# Replacements in an antibody Fv against a DUF1059 domain-containing protein

The target was a DUF1059 domain-containing protein: MARQYIDCREFPSDSKCSIAISADSQEELLEAAVQHAVAVHGAKDTPEFREEVRRSMHAGTPPLKVA

The starting Fv, numbered sequentially along each chain, was: VH: QVQLLESGGKLVKPGGSLRLSCAASGFTVSDYWLIWIRQAPGKGLEWISYITAFLGRTIYADSLMGRFTISRDNAKNSLYLQMNSLRTEDTAVYYCARIHFHDGGFLLPIFDIDHWGQGTLVTVSS VL: DIVMTQSPLSLPVTPGEPASISCRSSQSLLFSNGINYLEWYLQKPGQSPQLLIYLGSNRASGVPDRFSGSGSGTDFTLKISRVEAEDAGVYYCMQYSDFTITFGGGTKVEIK

Backbone model:
Amino acid sequence: MARQYIDCREFPSDSKCSIAISADSQEELLEAAVQHAVAVHGAKDTPEFREEVRRSMHAGTPPLKVA
Amino acid sequence: QVQLLESGGKLVKPGGSLRLSCAASGFTVSDYWLIWIRQAPGKGLEWISYITAFLGRTIYADSLMGRFTISRDNAKNSLYLQMNSLRTEDTAVYYCARIHFHDGGFLLPIFDIDHWGQGTLVTVSS
Amino acid sequence: DIVMTQSPLSLPVTPGEPASISCRSSQSLLFSNGINYLEWYLQKPGQSPQLLIYLGSNRASGVPDRFSGSGSGTDFTLKISRVEAEDAGVYYCMQYSDFTITFGGGTKVEIK
């Protein structure tokens, strides 16, 4: 079970969201990321969106510095 | 004032290699997605690759996979395109450009290409 | 791969008359979020491309209101209500619905 994350900093916005979400479970990460996106970014919870959340997951932990 | 300036285009022989540079000013390259697009003489526009903000994830057009590499140097505020195994059909003007994001598009980004460089000509010929 | 097909390839227009450019995609560009991932760009002679229309119908900053975009799914239209000399150039539609980018083949608008 590899830890994964999603990072708002990869997707710049006027809100300048700097949140990153990490979990050991893809299912936990998916649900947390979708809820964040709906509440904060105005996303719609659709099957296409959920698939894009899965594609945006990266192994490891969010970096402290820009790559 | 947002500006992008490509350089490094020149005549190269088939099978050769060439690195293009794109110097950015008026913005920080790591804050945006950046993109390479080319245009063969008398032809249309063709996407090559882009690099994402912050994490620097790279995505390539399928037809060019394995021959071209996009990269970013944050200290020099610059974007690069390394081109290997060049062919005559790679002859084109190469543009670097900046992607502008509209809010509401998290993970399904709503974007457009808002600033283009002037282009640099690469000619691949014997 | 999504194929983008523009018509006509060449469009000679008398100044002051309307112009209409068609763009068709091999797959729907409309996502469940209600967004069409389709844009229009103009490349004037000797210049880099510039954005005209984003998300199918929204004019970019500084674009005159004689330009309008319409359509959804697989069929999109760019209209110029009254063509001016400065509108000459090649018009491209662009899709990015699958995070890959495809341009149409272009429509050359020539002022007669």
């Amino acid at each position: 079970m590899a830890r994964q994350y999603i990072d708002c900093r990869e997707f710049p916005s006027d809100s300048k969201c700097s949140i990153a979400i990490s979990a050991d479970s893809q299912e936990e990460l998916l649900e947390a990321a979708v809820q964040h996106a709906v509440a904060v970014h105005g996303a719609k919870d659709t099957p296409e969106f959920r698939e894009e959340v899965r594609r945006s997951m990266h192994a490891g932990t969010p970096p402290l510095k820009v790559a | 004032q947002v500006q992008l300036l490509e350089s490094g285009g020149k005549l190269v022989k088939p099978g050769g290699s060439l690195r293009l540079s794109c110097a950015a000013s008026g913005f920080t390259v790591s804050d945006y997605w950046l993109i390479w697009i080319r245009q063969a003489p008398g032809k249309g526009l063709e996407w090559i690759s882009y690099i994402t903000a912050f994490l620097g994830r790279t995505i390539y057009a399928d037809s060019l996979m394995g021959r071209f590499t996009i990269s970013r140097d944050n200290a020099k505020n610059s974007l690069y395109l390394q081109m290997n195994s060049l062919r005559t059909e790679d002859t084109a003007v190469y543009y670097c450009a900046r992607i502008h994001f509209h809010d509401g598009g998290f993970l399904l980004p709503i974007f457009d290409i808002d600033h283009w460089g002037q282009g640099t000509l690469v000619t691949v010929s014997s | 791969d999504i194929v983008m097909t523009q018509s006509p390839l060449s469009l000679p227009v008398t100044p002051g008359e309307p112009a209409s450019i068609s763009c068709r995609s091999s797959q729907s560009l409309l996502f469940s979020n209600g967004i069409n991932y389709l844009e229009w760009y103009l490349q004037k002679p000797g210049q880099s491309p510039q954005l005209l229309i984003y998300l199918g119908s929204n004019r970019a900053s500084g674009v005159p209101d004689r330009f309008s975009g319409s359509g959804s799914g697989t069929d999109f239209t760019l209209k110029i209500s009254r063509v001016e000399a400065e509108d000459a150039g090649v018009y491209y539609c662009m899709q990015y619905s699958d995070f890959t980018i495809t341009f149409g083949g272009g429509t050359k608008v020539e002022i007669k």

All structures and binding effects below were computed, and none was tested by experiment.

## Round 1

With VH aspartate 31 to asparagine and VL serine 32 to arginine, predicted affinity weakened. VL Ser32 had rested against target Thr46 and hydrogen-bonded to Glu48, whereas arginine found no lasting partner, a plausible cause. VH position 31 only grazed target Pro12 either way. The starting design remained the incumbent.

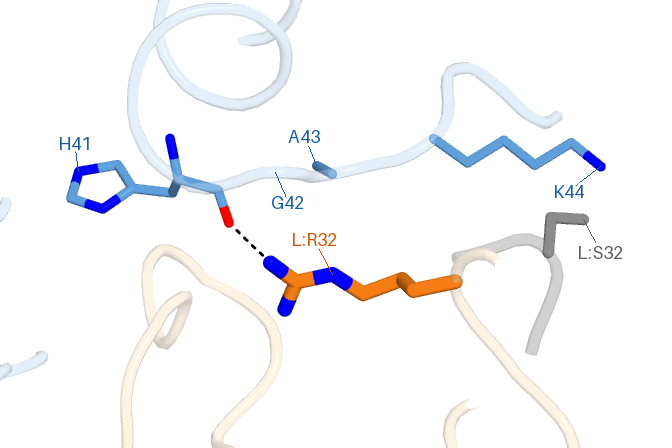
VL serine 32 to arginine near target His41 to Lys44, with the old binder overlaid on the new pose (old side chain gray, new orange, target blue). In every panel, a dashed line is a polar contact in that particular model; the text follows the consensus of the predictions, so the two can differ.

## Round 2

The variant with VH arginine 57 to asparagine and leucine 107 to isoleucine showed better predicted binding and became the incumbent. In CDR-H2, Asn57 traded a salt bridge with target Glu10 for hydrogen bonds to Glu10 and His58. In CDR-H3, Ile107 kept the hydrophobic contacts with target Ile6, Phe11, Phe49 and Val53, adding Glu52. VH Asp103 also left target Asp14, losing a hydrogen bond but perhaps easing repulsion.

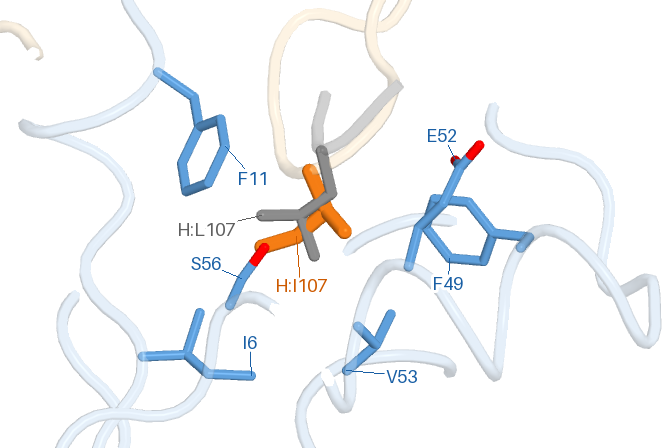
VH leucine 107 to isoleucine among target Ile6, Phe11, Phe49 and Val53.

## Round 3

VH leucine 55 to glycine, VL asparagine 33 to aspartate and VL tyrosine 37 to arginine made predicted binding far weaker and were dropped. No reliable pose emerged. VH Leu55 had lain against target Tyr5, Asp7, Glu10 and Pro63, so removing its side chain was a reasonable suspect; the VL positions had made little or no contact.

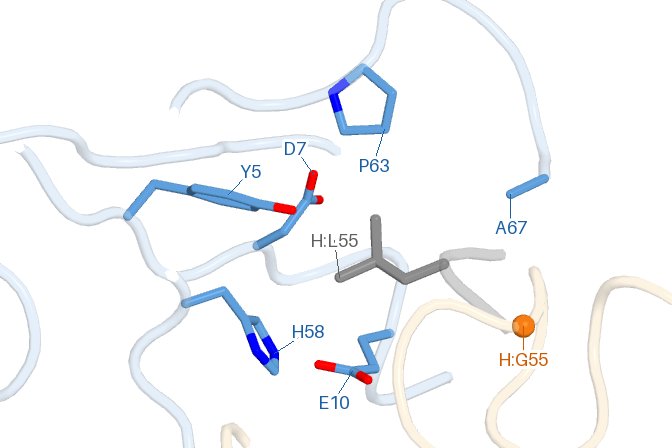
VH leucine 55 to glycine, overlaid on the earlier pose near target Tyr5, Asp7, Glu10 and Pro63.

## Round 4

The variant with VH leucine 55 to phenylalanine, glycine 105 to serine and phenylalanine 106 to tryptophan was predicted to bind far worse and was discarded. The model could not place it with confidence. Every replacement added bulk, which may have crowded sites such as that of VH Phe106, against target Ile6, Cys8, His36, Ala37 and His41.

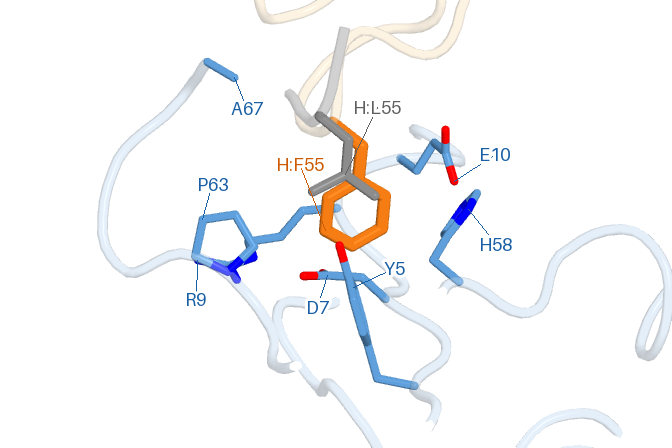
VH leucine 55 to phenylalanine, overlaid on the earlier pose near target Tyr5, Glu10 and Pro63.

## Round 5

VH leucine 55 to proline, VH asparagine 57 to arginine and VL tyrosine 37 to arginine were expected to strengthen the complex, and all entered the incumbent. VH Pro55 kept leucine's contacts and added target His58. VH Arg57 regained its salt bridge with target Glu10 and hydrogen-bonded to His58 and the backbone of Ser56 and Met57. VL Arg37 paired with target Glu52, where tyrosine had been idle. Nearby, VH Asp31 gained a salt bridge to target Lys65, and VH Phe54 switched its backbone bond from target Ala67 to Glu10. Charge pairing probably helped, although no replacement was isolated.

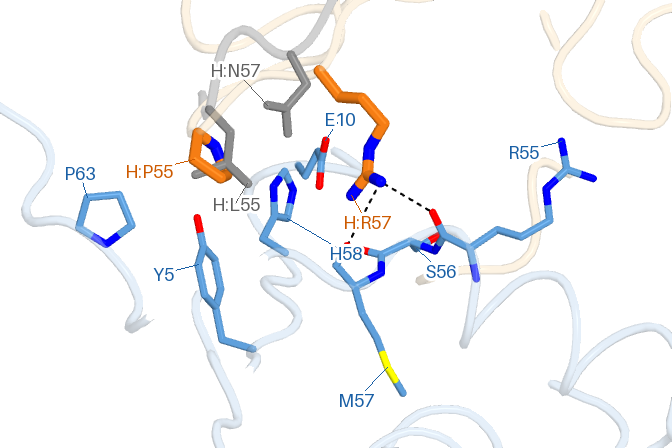
VH leucine 55 to proline and asparagine 57 to arginine beside target Tyr5, Glu10, His58 and Pro63.

## Round 6

According to the model, VH aspartate 103 to glutamate with VL aspartate 98 to lysine likely had little effect on binding, and the incumbent stood. The former gave up a hydrogen bond to target Ser13, the latter a salt bridge to target Arg55. Neither interaction appeared essential.

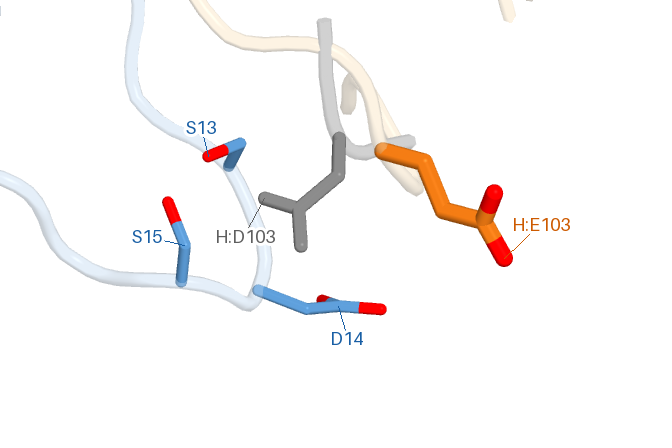
VH aspartate 103 to glutamate near target Ser13, Asp14 and Ser15.

## Round 7

With VL phenylalanine 31 to valine, serine 32 to histidine and aspartate 98 to isoleucine, predicted affinity fell, so none was kept. Valine lost the ring's contacts with target Glu48, Phe49 and Glu52. Histidine met target Lys44 instead of hydrogen-bonding to Thr46 and Glu48. Isoleucine exchanged the salt bridge to target Arg55 for contact with Phe11 and Glu52. Given round 6, the CDR-L1 losses at 31 and 32 seemed the likelier cause.

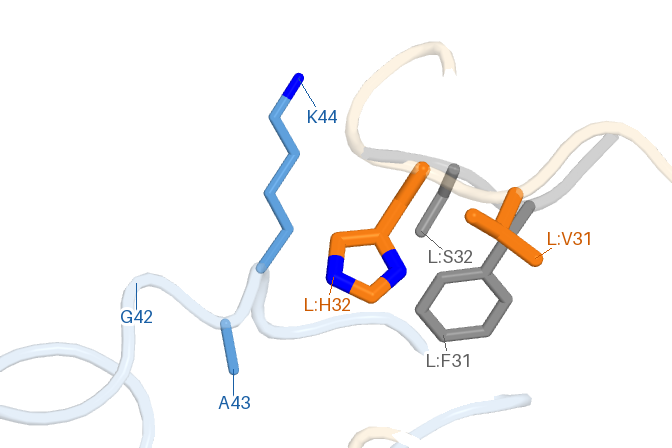
VL serine 32 to histidine and phenylalanine 31 to valine near target Gly42 to Lys44, with the old binder overlaid on the new pose.

## Round 8

The variant with VH leucine 108 to tyrosine and VL serine 32 to isoleucine showed much poorer predicted binding and was rejected. VH Tyr108 reached target Ala43 and Phe49, and VL Ile32 also met Ala43. This new packing apparently could not make up for serine's hydrogen bonds to target Thr46 and Glu48.

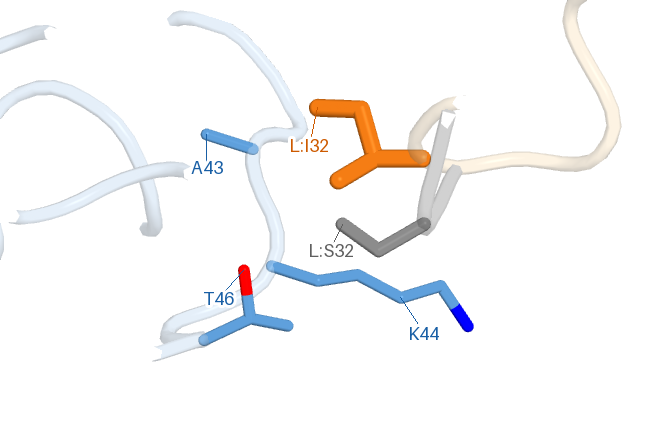
VL serine 32 to isoleucine near target Ala43, Lys44 and Thr46, with the old binder overlaid on the new pose.

## Round 9

VH leucine 108 to alanine and VL phenylalanine 99 to glutamate made modeled binding far weaker, leaving the incumbent in place. VL Phe99 had lain against target Glu52 and Arg55; glutamate kept only Arg55, possibly repelled by Glu52. VH position 108 lost its faint contacts, and VH Arg57 lost its salt bridge to target Glu10.

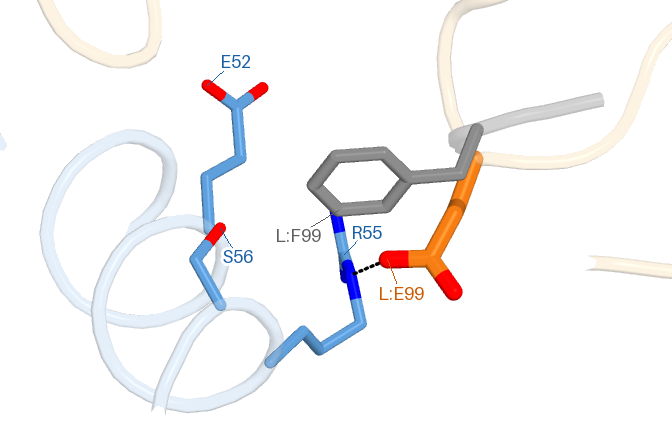
VL phenylalanine 99 to glutamate near target Glu52, Arg55 and Ser56.

## Round 10

The variant with VH alanine 53 to serine, VL serine 32 to glycine and VL asparagine 33 to aspartate was predicted to bind far worse and was set aside. VH Ser53 added hydrogen bonds to the backbone of target Arg9 and Glu10. However, VL Gly32 lost hold of target Thr46 and Glu48, and VL Arg37 parted from target Glu52. VL Asp33 may also have been unwelcome near this acidic surface.

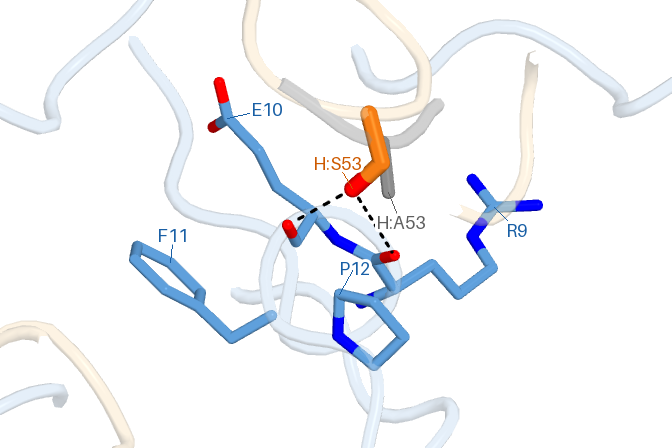
VH alanine 53 to serine beside target Arg9 to Pro12.

## Round 11

VH serine 30 to proline and aspartate 103 to arginine were expected to leave the complex about as stable, and were not adopted. Position 30 still only brushed target Lys65, while arginine lost the hydrogen bond to target Ser13. Tolerance of either charge suggested that VH position 103 was peripheral.

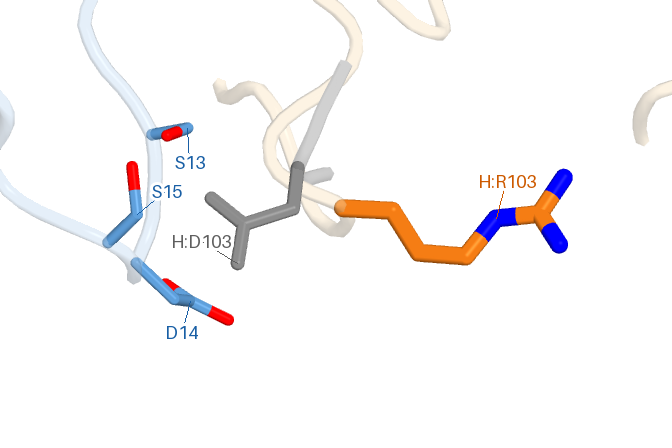
VH aspartate 103 to arginine near target Ser13, Asp14 and Ser15.

## Round 12

In the model, VH phenylalanine 54 to glycine, phenylalanine 101 to leucine and isoleucine 107 to leucine likely diminished binding greatly, and the incumbent stayed. The pose was too uncertain to read. VH Phe54 had covered target Arg9 and Pro63 to Lys65, making its removal more suspect than the milder hydrophobic exchanges.

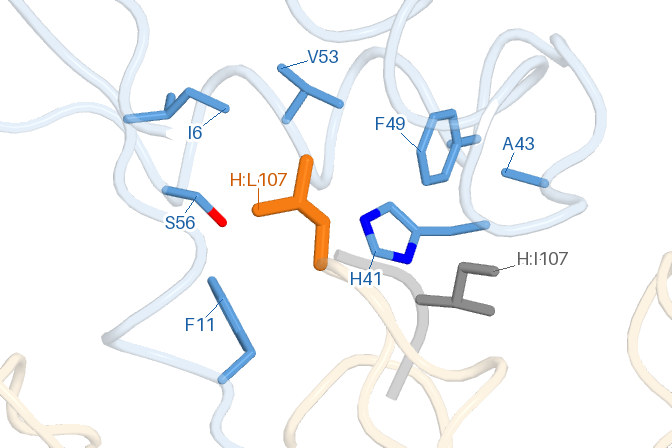
VH isoleucine 107 to leucine near target Ile6, Phe11, Phe49 and Val53.

## Round 13

With VH phenylalanine 101 to leucine and proline 109 to leucine, predicted affinity improved, giving a new incumbent. VH Leu101 kept target Phe11 but released Pro12, position 109 made no lasting contact, and target Phe49 passed from VH Phe106 to Ile107. The contacts did not explain the gain, but Leu101's acceptability here pointed further toward glycine 54 in round 12.

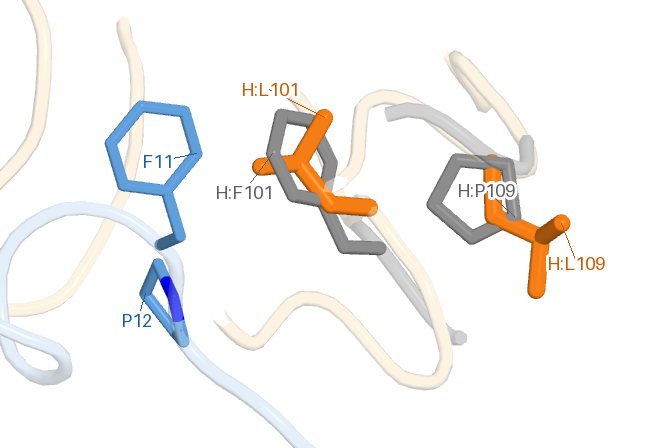
VH phenylalanine 101 to leucine and proline 109 to leucine, with target Phe11 and Pro12.

## Round 14

The variant with VH tryptophan 33 to isoleucine and threonine 52 to asparagine showed much poorer predicted binding and was dropped. Trp33 had hydrogen-bonded to the backbone of target Glu10, and Thr52 had also bonded to that residue. Both replacements still packed against the target but lost these bonds, and VH Asp31 lost target Lys65. New hydrogen bonds elsewhere apparently did not compensate.

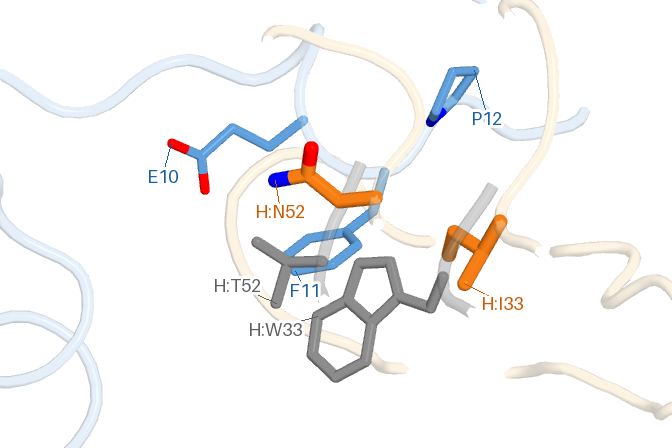
VH tryptophan 33 to isoleucine and threonine 52 to asparagine beside target Glu10, Phe11 and Pro12.

## Round 15

VH threonine 52 to serine and phenylalanine 54 to tyrosine made predicted binding far weaker and were not kept. Serine preserved the hydrogen bond to target Glu10. Tyrosine retained only target Pro63, losing the rest of the packing and the backbone bond to Glu10, while VH Pro55 slipped off target Asp7 and Glu10. The added hydroxyl may have unseated the loop.

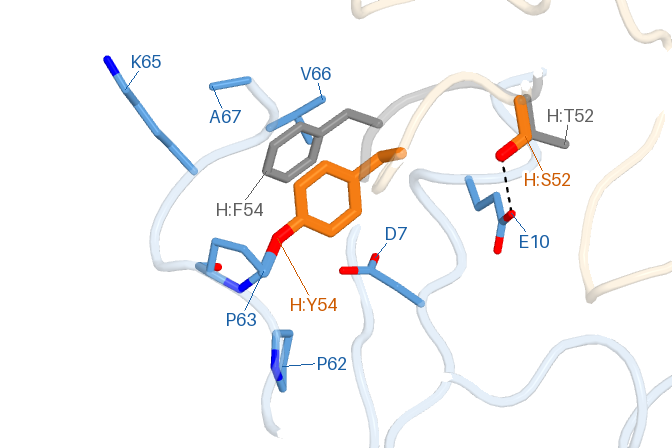
VH phenylalanine 54 to tyrosine and threonine 52 to serine near target Asp7, Glu10, Pro63 and Lys65.

## Round 16

The variant with VH glycine 104 to tyrosine, VH glycine 105 to leucine and VL arginine 37 to asparagine was predicted to bind far worse and was rejected. Both new VH side chains reached target His41, but VH Phe106 lost target Ala33 and His36, suggesting a displaced loop. Neutral VL Asn37 also forfeited the salt bridge to target Glu52.

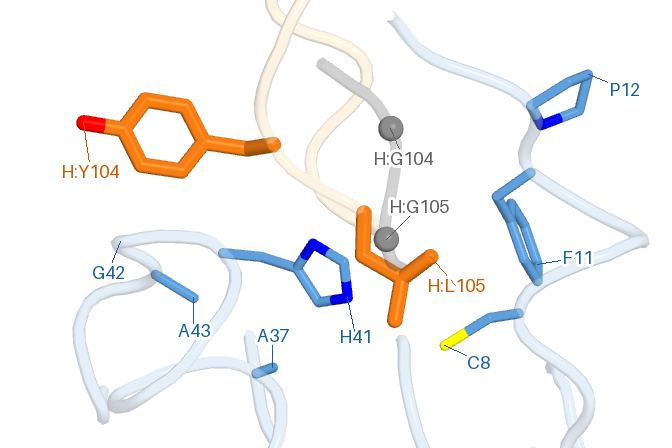
VH glycine 104 to tyrosine and glycine 105 to leucine near target Cys8, Phe11 and His41.

## Round 17

VH aspartate 103 to tyrosine and phenylalanine 106 to arginine were expected to weaken the complex greatly, so the incumbent held. No trustworthy pose resulted. Position 103 had tolerated change before, whereas VH Phe106 sat against target Ile6, Asp7, Cys8, Phe11, Ala33 and His36, a largely nonpolar site that probably suited arginine poorly.

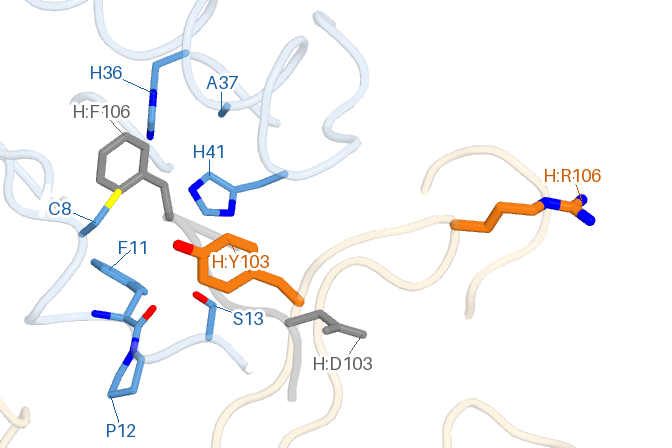
VH phenylalanine 106 to arginine and aspartate 103 to tyrosine, overlaid on the earlier pose near target Cys8, Phe11, Ser13 and His36.

## Round 18

By the model's account, VH arginine 57 to lysine, VH phenylalanine 106 to threonine and VL phenylalanine 99 to tryptophan likely diminished binding sharply, and none was kept. VH Thr106 left the ring's site and only skimmed target Phe49 and Glu52. VH Lys57 failed to keep the salt bridge to target Glu10, and VL Trp99 traded target Glu52 for Phe11 and Ser56. The VH losses plausibly dominated.

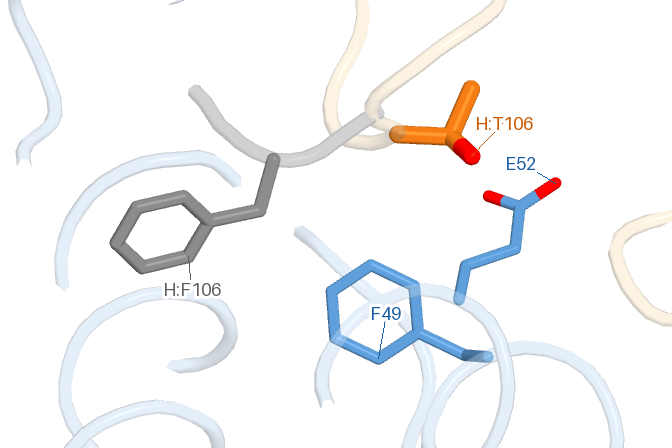
VH phenylalanine 106 to threonine near target Phe49 and Glu52, with the old binder overlaid on the new pose.

## What the target favored

The best design came from round 13. It carried VH Pro55, Leu101, Ile107 and Leu109 and VL Arg37, and was predicted, with a confident interface, to bind far better than the start: VH: QVQLLESGGKLVKPGGSLRLSCAASGFTVSDYWLIWIRQAPGKGLEWISYITAFPGRTIYADSLMGRFTISRDNAKNSLYLQMNSLRTEDTAVYYCARIHLHDGGFILLIFDIDHWGQGTLVTVSS VL: DIVMTQSPLSLPVTPGEPASISCRSSQSLLFSNGINRLEWYLQKPGQSPQLLIYLGSNRASGVPDRFSGSGSGTDFTLKISRVEAEDAGVYYCMQYSDFTITFGGGTKVEIK

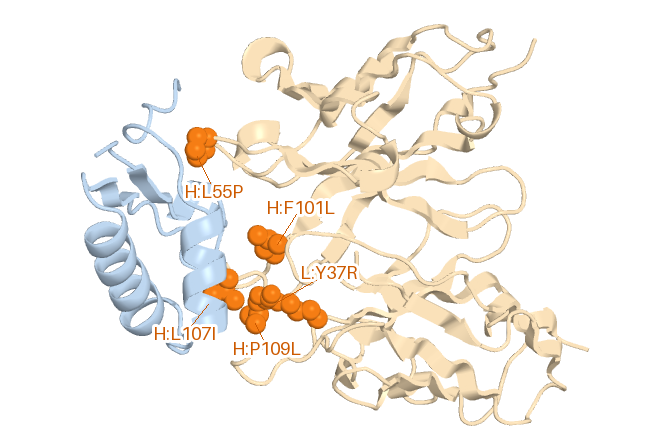
The final complex, with the target pale blue, the binder pale orange and side chains differing from the start as orange spheres.

The predictions favored surrounding target Glu10 with hydrogen-bonding partners: VH Trp33, Thr52 and Arg57, with asparagine also workable at 57. They favored phenylalanine at VH 54 and 106 for the surfaces around target Pro63 and Ile6, proline or leucine at VH 55, and aliphatic side chains at VH 101 and 107 against target Phe11 and Phe49. The target's acidic patch at Glu48 and Glu52 suited a small hydrogen-bonding serine at VL 32, arginine at VL 37 and phenylalanine at VL 31 and 99. VH 30, VH 103 and VL 98 appeared more permissive.

The predictions argued against replacing VH Phe54, VH Phe106 or VL Ser32, enlarging VH Gly104 and Gly105, or adding acidic residues near target Glu48 and Glu52. Because every round combined replacements, these preferences remained inferences.